Biochemist: The site on this toxin, a PemK/MazF family protein from Campylobacterales, poses a mixed chemical problem. Greasy side chains such as M1, F34, F84 and F93 sit among acids (D4, D57, E90) and lysines (K31, K80), so a binder must cover hydrophobic surface and still satisfy charges. The binder is a nanobody, and both chains are numbered sequentially.

Target toxin: MVGDIYYINMPYSDFTKSKGRPVLVFQSISKDDFLILPLTSNLSREGIKITTEDIADGSLKKDSVIIVPKLTAVDSSLIKGSKFIASLKEKSFLHVKKTLCEKLEC

Starting nanobody: QVQLVESGGGLVQVGGSLRLSCVVSGSVLSLLSMGWYRQAPGKRREMVADINQYGVTIYAGSVKGRFTISRDNAKKTSYLQMNNVKPEDTGVYYCRLRDPGRYWGQGTQVTVSS

Backbone model:
Amino acid sequence: MVGDIYYINMPYSDFTKSKGRPVLVFQSISKDDFLILPLTSNLSREGIKITTEDIADGSLKKDSVIIVPKLTAVDSSLIKGSKFIASLKEKSFLHVKKTLCEKLEC
Amino acid sequence: QVQLVESGGGLVQVGGSLRLSCVVSGSVLSLLSMGWYRQAPGKRREMVADINQYGVTIYAGSVKGRFTISRDNAKKTSYLQMNNVKPEDTGVYYCRLRDPGRYWGQGTQVTVSS
């Protein structure tokens, strides 16, 4: 789970629609609470660019950006109902952790 | 050194059942998540099931309702109960441990015969 990318259906802010989005599971903090980072194929977005070179298992269809400032808490039900896409290599996931820690001053 | 040893693989008839076990040996910092992946000939390794330290489970859509992952932390063991197996379940099954790092087993062959 941690270090893995899933396709989840996230509700829009108006709660009338949901949108499928790839997310990196950054941390599981309880049985109910997960911290995630969303991905975008918009390579001009500020964040950590990932390519096939960052993937240990599974596959990522497009080069993507991990949107590090958008660390978000979600309920575990969104992860349970999701589809596995890929796992990051350990070096790549460590880079995400280090980048986030620099922003949080860990 | 951490080692993961899978067991319980073999030949099973379509619609049958099989139980896989993965025992973790060596010094681990923690048992965060334990998972099962599989690789069929000519395909990439794919996630089958995962269970984290809180008992949260996730399954591939193709196995949901047929397979059950569980763990016994005292024995440092994960289990994959495979019920109602199908020909497409044939492949090498690998266990995975996350203990801040990532570890893989050697794999165990599962063959579903018609």
């Amino acid at each position: 789970m941690v270090g893995d990318i899933y396709y989840i259906n996230m509700p829009y802010s108006d709660f009338t629609k949901s949108k499928g989005r790839p997310v990196l599971v950054f941390q599981s903090i309880s049985k109910d609470d997960f911290l995630i980072l969303p991905l975008t194929s918009n390579l001009s977005r500020e964040g950590i660019k990932i390519t096939t070179e960052d993937i240990a298992d599974g596959s990522l269809k497009k080069d993507s950006v991990i949107i590090v400032p958008k660390l978000t808490a979600v309920d575990s039900s969104l992860i349970k109902g999701s589809k596995f896409i890929a796992s990051l290599k350990e070096k790549s996931f460590l880079h995400v952790k280090k980048t986030l820690c620099e922003k949080l001053e860990c | 050194q951490v080692q993961l040893v899978e067991s319980g693989g073999g030949l099973v008839q379509v619609g049958g059942s099989l139980r896989l076990s993965c025992v973790v040996s060596g010094s681990v910092l923690s048992l965060l998540s334990m998972g099962w992946y599989r690789q069929a000939p000519g395909k990439r390794r794919e996630m089958v099931a995962d269970i984290n330290q809180y008992g949260v489970t996730i399954y591939a859509g193709s196995v949901k309702g047929r397979f059950t992952i569980s763990r016994d932390n005292a024995k440092k063991t994960s289990y994959l109960q495979m019920n109602n197996v199908k020909p497409e379940d044939t492949g090498v099954y690998y266990c995975r441990l996350r203990d801040p790092g990532r570890y893989w087993g050697q794999g165990t062959q599962v063959t579903v015969s018609s």

Structural biologist: One caution first: the structures are computed, and every effect on binding comes from a structure prediction model's scoring of the interface, not from a measurement.

Biochemist: Trial 1 is L32K, in CDR1 of the starting design. What does a lysine do there?

Structural biologist: It is predicted to bind far worse, so the starting design stays the running best. L32 has no lasting contact with the target, and with K32 the model finds no placement it trusts. No lost contact explains this; a cost from swapping a greasy residue for a charged one is only a possibility.

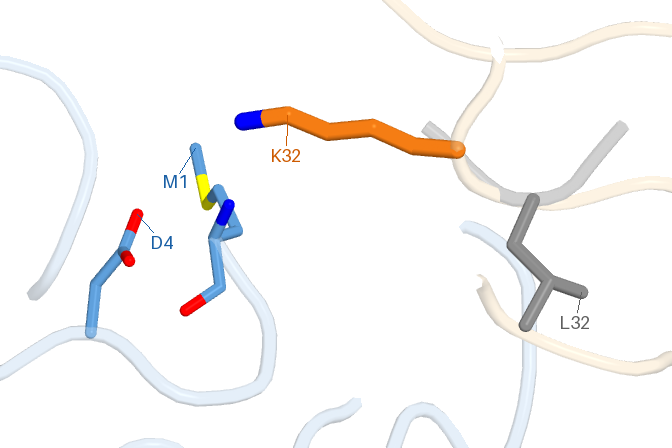
L32K in close-up, with the old side chain gray, the new one orange and the target's M1 and D4 blue. These views use one predicted model apiece and draw its polar contacts as dashes; some don't hold up in repeat predictions, and the text doesn't count them.

Biochemist: Trial 2 moves to CDR2 with D50K, reversing a charge. How does it fare?

Structural biologist: The substitution is predicted to be strongly deleterious, and the starting design is kept. D50 lies against the target's M1 and its side chain hydrogen-bonds to the M1 backbone, although it also sits near D4, a like charge. K50 might seem a better neighbor for D4, yet the predicted complex loses its definition. Probably the contacts with M1 matter more than relief from D4.

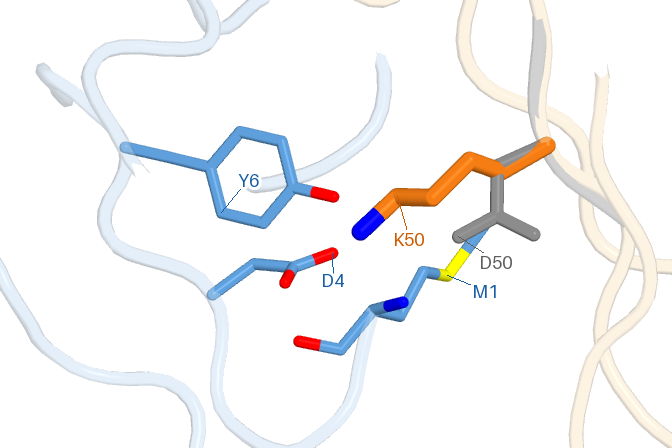
D50K laid onto the earlier design's pose, with the target's M1, D4 and Y6.

Biochemist: Trial 3 is Y54H, also in CDR2. One aromatic ring replaces another.

Structural biologist: It is far inferior by the score, so nothing is carried forward. Y54 covers a stretch of the target from S28 to K31 and its side chain hydrogen-bonds to the I29 backbone. With H54 no reliable arrangement emerges. Histidine is aromatic and polar but smaller, so it likely covers that stretch less well.

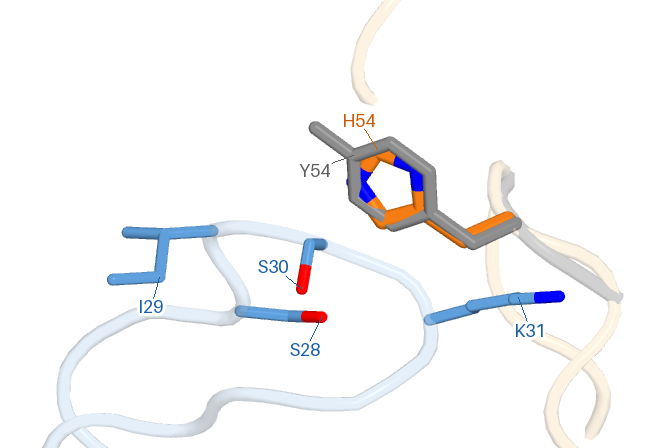
Y54H laid onto the earlier design's pose, with the target's S28, I29, S30 and K31.

Biochemist: Trial 4 is V56M, a longer hydrophobic side chain in CDR2. Is the extra reach useful?

Structural biologist: No, it is predicted to be very harmful, and the running best is unchanged. V56 nestles among the target's M1, K31, F34, S76 and K80. The model cannot place the M56 variant with confidence, perhaps because the bulkier side chain does not fit a space that suits valine.

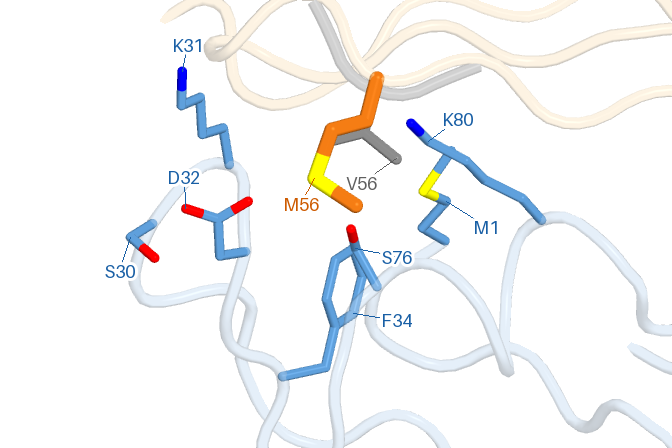
V56M laid onto the earlier design's pose, with the target's M1, S30, K31, D32, F34, S76 and K80.

Biochemist: Trial 5, R102K in CDR3, keeps the positive charge. Is charge enough?

Structural biologist: Apparently not: the variant is predicted to bind far worse, and the starting design remains. R102 forms a salt bridge with D4, hydrogen-bonds through its side chain to the L88 backbone and lies against E90. K102 leaves the modelled interface unsettled. Lysine has fewer hydrogen-bonding groups than arginine, so it may be unable to serve all these partners.

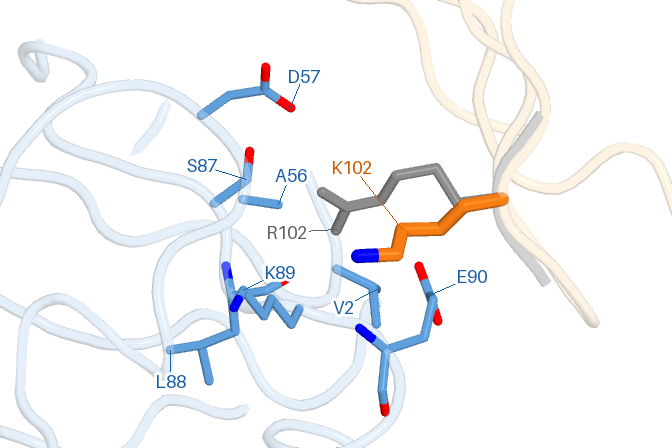
R102K laid onto the earlier design's pose, with the target's V2, A56, D57, S87, L88, K89 and E90.

Biochemist: Trial 6 returns to position 54 with Y54L, hydrophobic but not aromatic.

Structural biologist: By the score it is much inferior, and it is dropped. Leucine has neither the ring that spans S28 to K31 nor a polar group to replace the hydrogen bond to I29. The loss of a trustworthy pose fits the idea that grease alone does not suffice here.

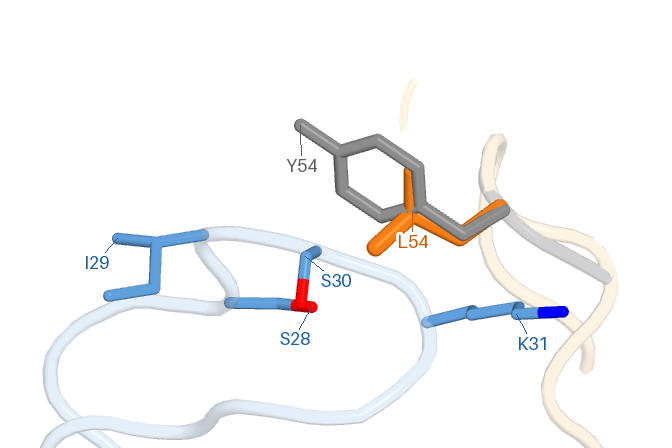
Y54L laid onto the earlier design's pose, with the target's S28, I29, S30 and K31.

Biochemist: Trial 7 joins two substitutions, D50G+R96F, in CDR2 and CDR3.

Structural biologist: The pair is predicted to be severely harmful, leaving the running best as it was. D50 brings its contacts with M1, while R96 forms a salt bridge with D4 and hydrogen-bonds to S87. Neither G50 nor F96 can supply a charge, which may be why the prediction falters, but the trial cannot divide the blame.

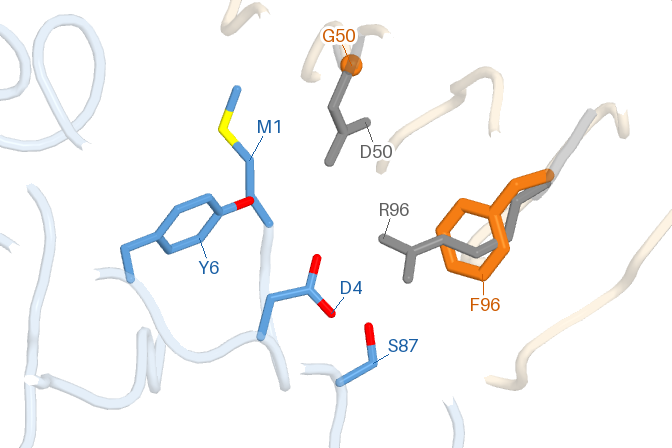
D50G+R96F laid onto the earlier design's pose, with the target's M1, D4, Y6 and S87.

Biochemist: Trial 8 is another pair at the same positions, D50V+R96Y. Tyrosine at least restores a hydroxyl.

Structural biologist: That does not rescue it: the pair is predicted to bind far worse and is not kept. V50 cannot form the side-chain hydrogen bond to M1, and Y96 cannot form a salt bridge with D4. Again no dependable pose results, and again the two effects cannot be separated.

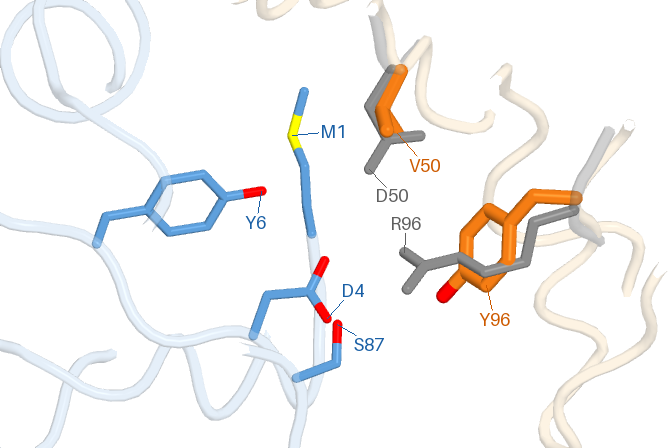
D50V+R96Y laid onto the earlier design's pose, with the target's M1, D4, Y6 and S87.

Biochemist: Trial 9 is Y54R, long and polar. Can length replace the ring?

Structural biologist: The substitution is predicted to be highly deleterious, so Y54 stays. Arginine offers reach and hydrogen-bonding groups, but it is not aromatic and brings a positive charge toward K31. Either could contribute to the model's failure to settle on a binding mode.

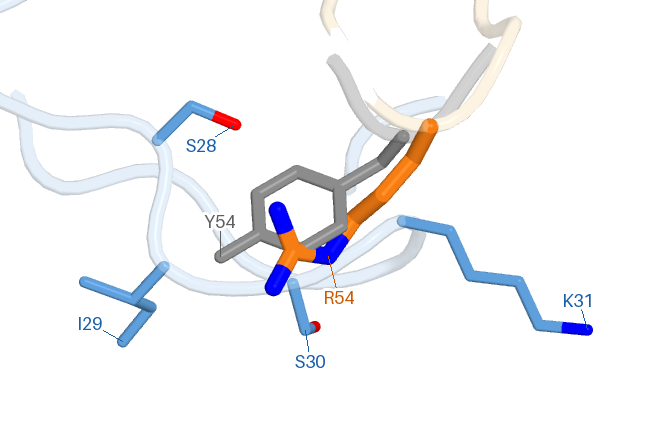
Y54R laid onto the earlier design's pose, with the target's S28, I29, S30 and K31.

Biochemist: Trial 10 tests D50T alone: still polar, but uncharged.

Structural biologist: It is far inferior by the score, and the starting design is retained. Threonine can hydrogen-bond in principle, yet the model gives no firm pose. Together with D50K, this suggests that position 50 needs the acid itself, not just any polar group.

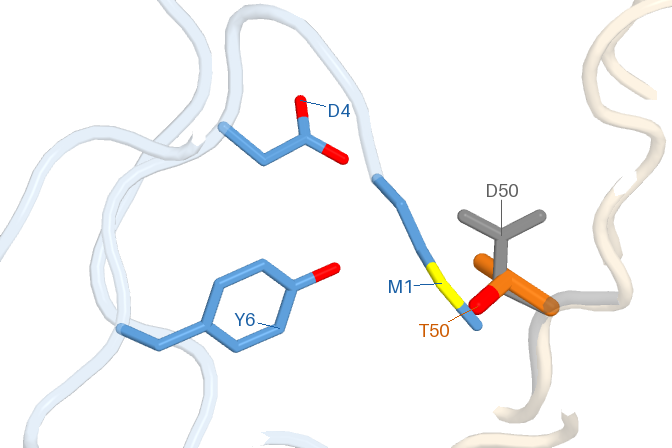
D50T laid onto the earlier design's pose, with the target's M1, D4 and Y6.

Biochemist: Trial 11 is R96H in CDR3, changed on its own.

Structural biologist: This one is predicted to be strongly beneficial, and H96 becomes part of the running best. The contacts do not explain it. R96 had its salt bridge with D4 and hydrogen bond to S87, whereas H96 makes no lasting contact with the target. The gain is best left as unexplained.

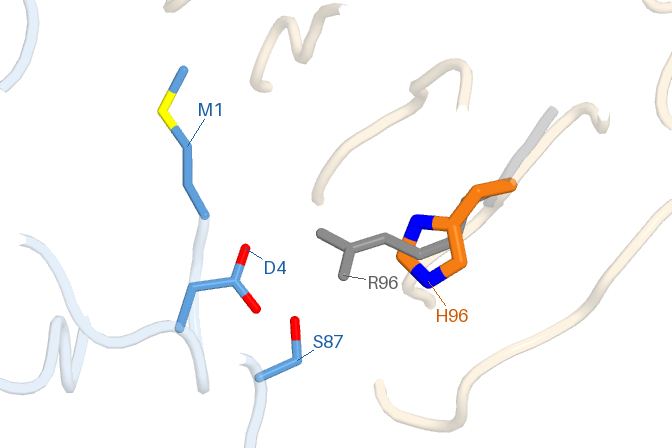
R96H in close-up, with the target's M1, D4 and S87.

Biochemist: Trial 12 builds on H96 with L32K+P100H, in CDR1 and CDR3.

Structural biologist: The pair is predicted to bind far worse, so the H96 design stands. Neither L32 nor P100 has a steady partner on the target, so no lost contact accounts for the drop. The model simply becomes unsure of the complex, and the pair hides which change is responsible.

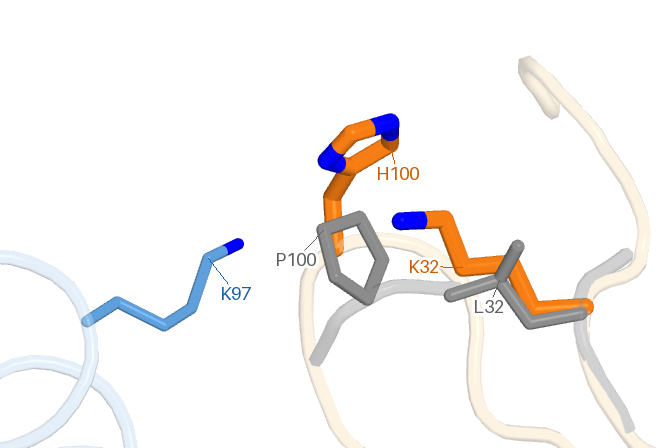
L32K+P100H laid onto the earlier design's pose, with the target's K97.

Biochemist: Trial 13 is S33D, adding an acid in CDR1.

Structural biologist: It is superior by the score, a plain gain, and D33 joins H96 in the running best. S33 only grazes M1; D33 lies against M1 and its side chain hydrogen-bonds to the backbone of M1 and V2. Elsewhere, R98 gains a salt bridge with E90, while V56 gives up its contact with K31. The longer, acidic side chain probably helps by reaching that backbone.

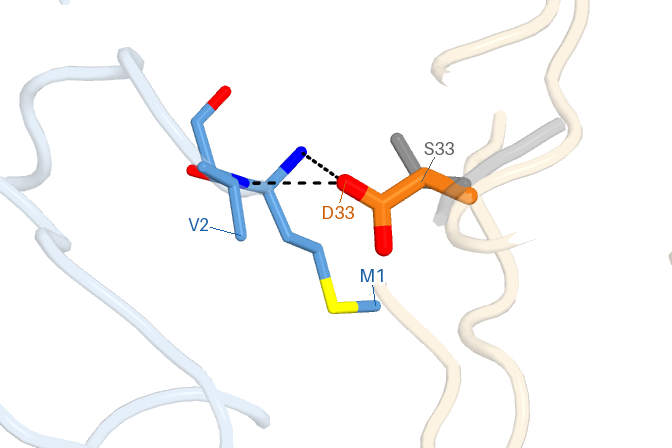
S33D in close-up, with the target's M1 and V2.

Biochemist: Trial 14 pairs Y54D+T57V, both in CDR2. D54 would put an acid near K31.

Structural biologist: The pair is predicted to be harmful, though less drastically than the earlier changes at 54, and it is set aside. D54 keeps only the contact with K31, losing S28, I29 and S30. V57 grazes M1 and K80 just as T57 does. An attractive charge apparently does not repay the lost coverage, though W104 gaining D57 and R102 losing E90 also muddy the picture.

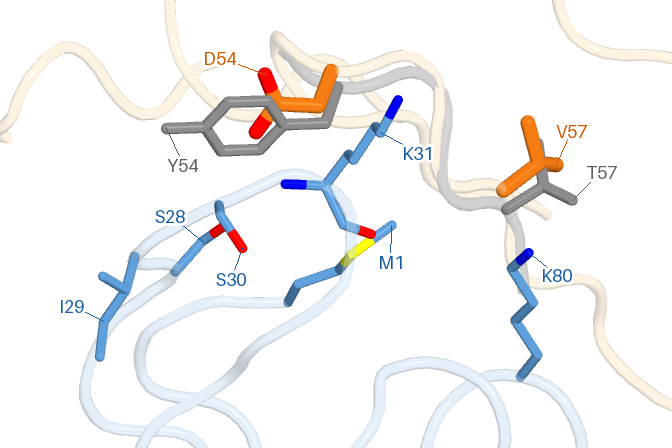
Y54D+T57V in close-up, with the target's M1, S28, I29, S30, K31 and K80.

Biochemist: Trial 15 is L32K+H96R, which brings back the arginine at 96 alongside a lysine at 32.

Structural biologist: Together they are predicted to bind better, so both are carried forward with D33. R96 recovers its salt bridge with D4 and hydrogen bond to S87, while K32 merely brushes Q27. R102 gains a side-chain hydrogen bond to the L88 backbone and a backbone hydrogen bond to E90. V56 regains K31, and Y37 loses D57. The restored charge pairing is a plausible source of the gain, but the pair does not isolate it.

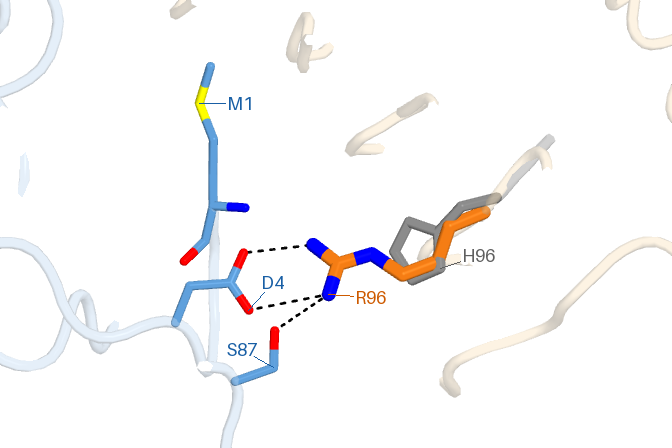
H96R in close-up, with the target's M1, D4 and S87.

Biochemist: Trial 16 takes T57V alone, on this new background.

Structural biologist: It is predicted to be neutral, and T57 is kept. Both side chains only skim M1 and K80, so little is at stake. R44 picks up a contact with G58 while R102 loses its backbone hydrogen bond to E90. This also hints that Y54D did most of the damage in trial 14, although the background differs.

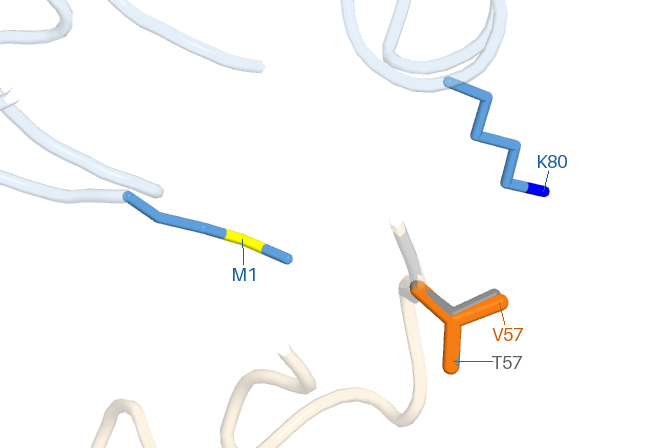
T57V in close-up, with the target's M1 and K80.

Biochemist: Trial 17 is D33F+Y54Q, spanning CDR1 and CDR2.

Structural biologist: The combination is predicted to be profoundly deleterious, and the running best holds. F33 cannot replace the side-chain hydrogen bond from D33 to the V2 backbone, and Q54 is polar but lacks the ring that covers S28 to K31. With both changed, the predicted pose is no longer credible, and the shares of blame stay unknown.

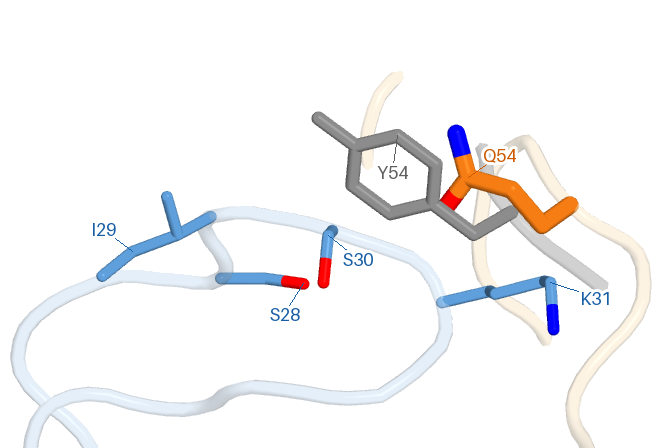
Y54Q laid onto the earlier design's pose, with the target's S28, I29, S30 and K31.

Biochemist: Trial 18 is T57I, a bulkier hydrophobic side chain than valine.

Structural biologist: It looks harmless, with a score about level, so it is not adopted. I57 still only skims M1 and K80, and R102 again loses its backbone hydrogen bond to E90. Extra grease seems to find nothing to cover at this edge.

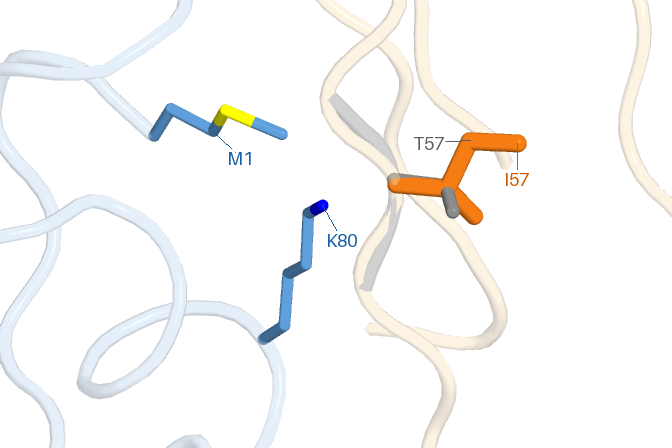
T57I in close-up, with the target's M1 and K80.

Biochemist: So which design finishes best?

Structural biologist: The one from trial 15, which differs from the start by L32K+S33D, with R96 restored. It is predicted to bind far better than the starting design.

Final nanobody: QVQLVESGGGLVQVGGSLRLSCVVSGSVLSLKDMGWYRQAPGKRREMVADINQYGVTIYAGSVKGRFTISRDNAKKTSYLQMNNVKPEDTGVYYCRLRDPGRYWGQGTQVTVSS

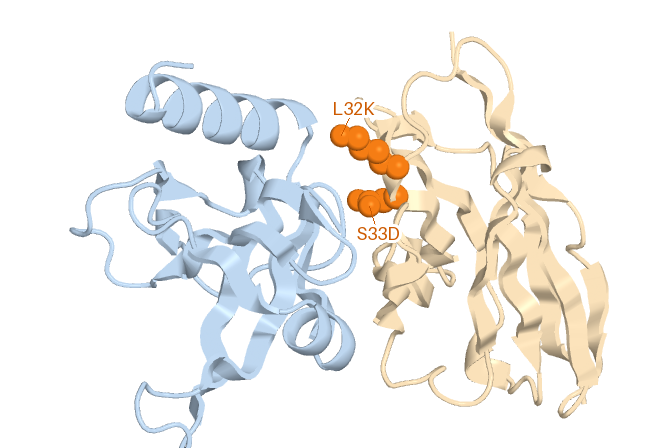
The whole final complex, with the target pale blue, the binder pale orange and the side chains that differ from the start as orange spheres.

Biochemist: What does this target want from a binder?

Structural biologist: The predictions favor acids facing the target's first residues: D50, where lysine and threonine each fail alone, and D33, which improves on serine. They favor tyrosine at 54, since none of the histidine, leucine, arginine, aspartate or glutamine variants holds up, though the last two came with other changes. They favor compact valine at 56 over methionine, and arginine at 102 over lysine, to serve D4, L88 and E90.

Biochemist: And the less certain positions?

Structural biologist: Position 96 depends on its surroundings: histidine scores better in the starting design, yet arginine returns in the best one, paired with K32. Lysine at 32 fails in two earlier settings, so it is not a general recommendation. Position 57 tolerates valine or isoleucine without gain. R98, beside V2, F93 and E90, and the framework residues Y37 and M47, against F84, also line the modelled interface, but no trial changes them. What to avoid, on these predictions, is trading the D50 acid for another group, giving up the ring at 54, or assuming that a matching charge alone can replace a well-fitted side chain.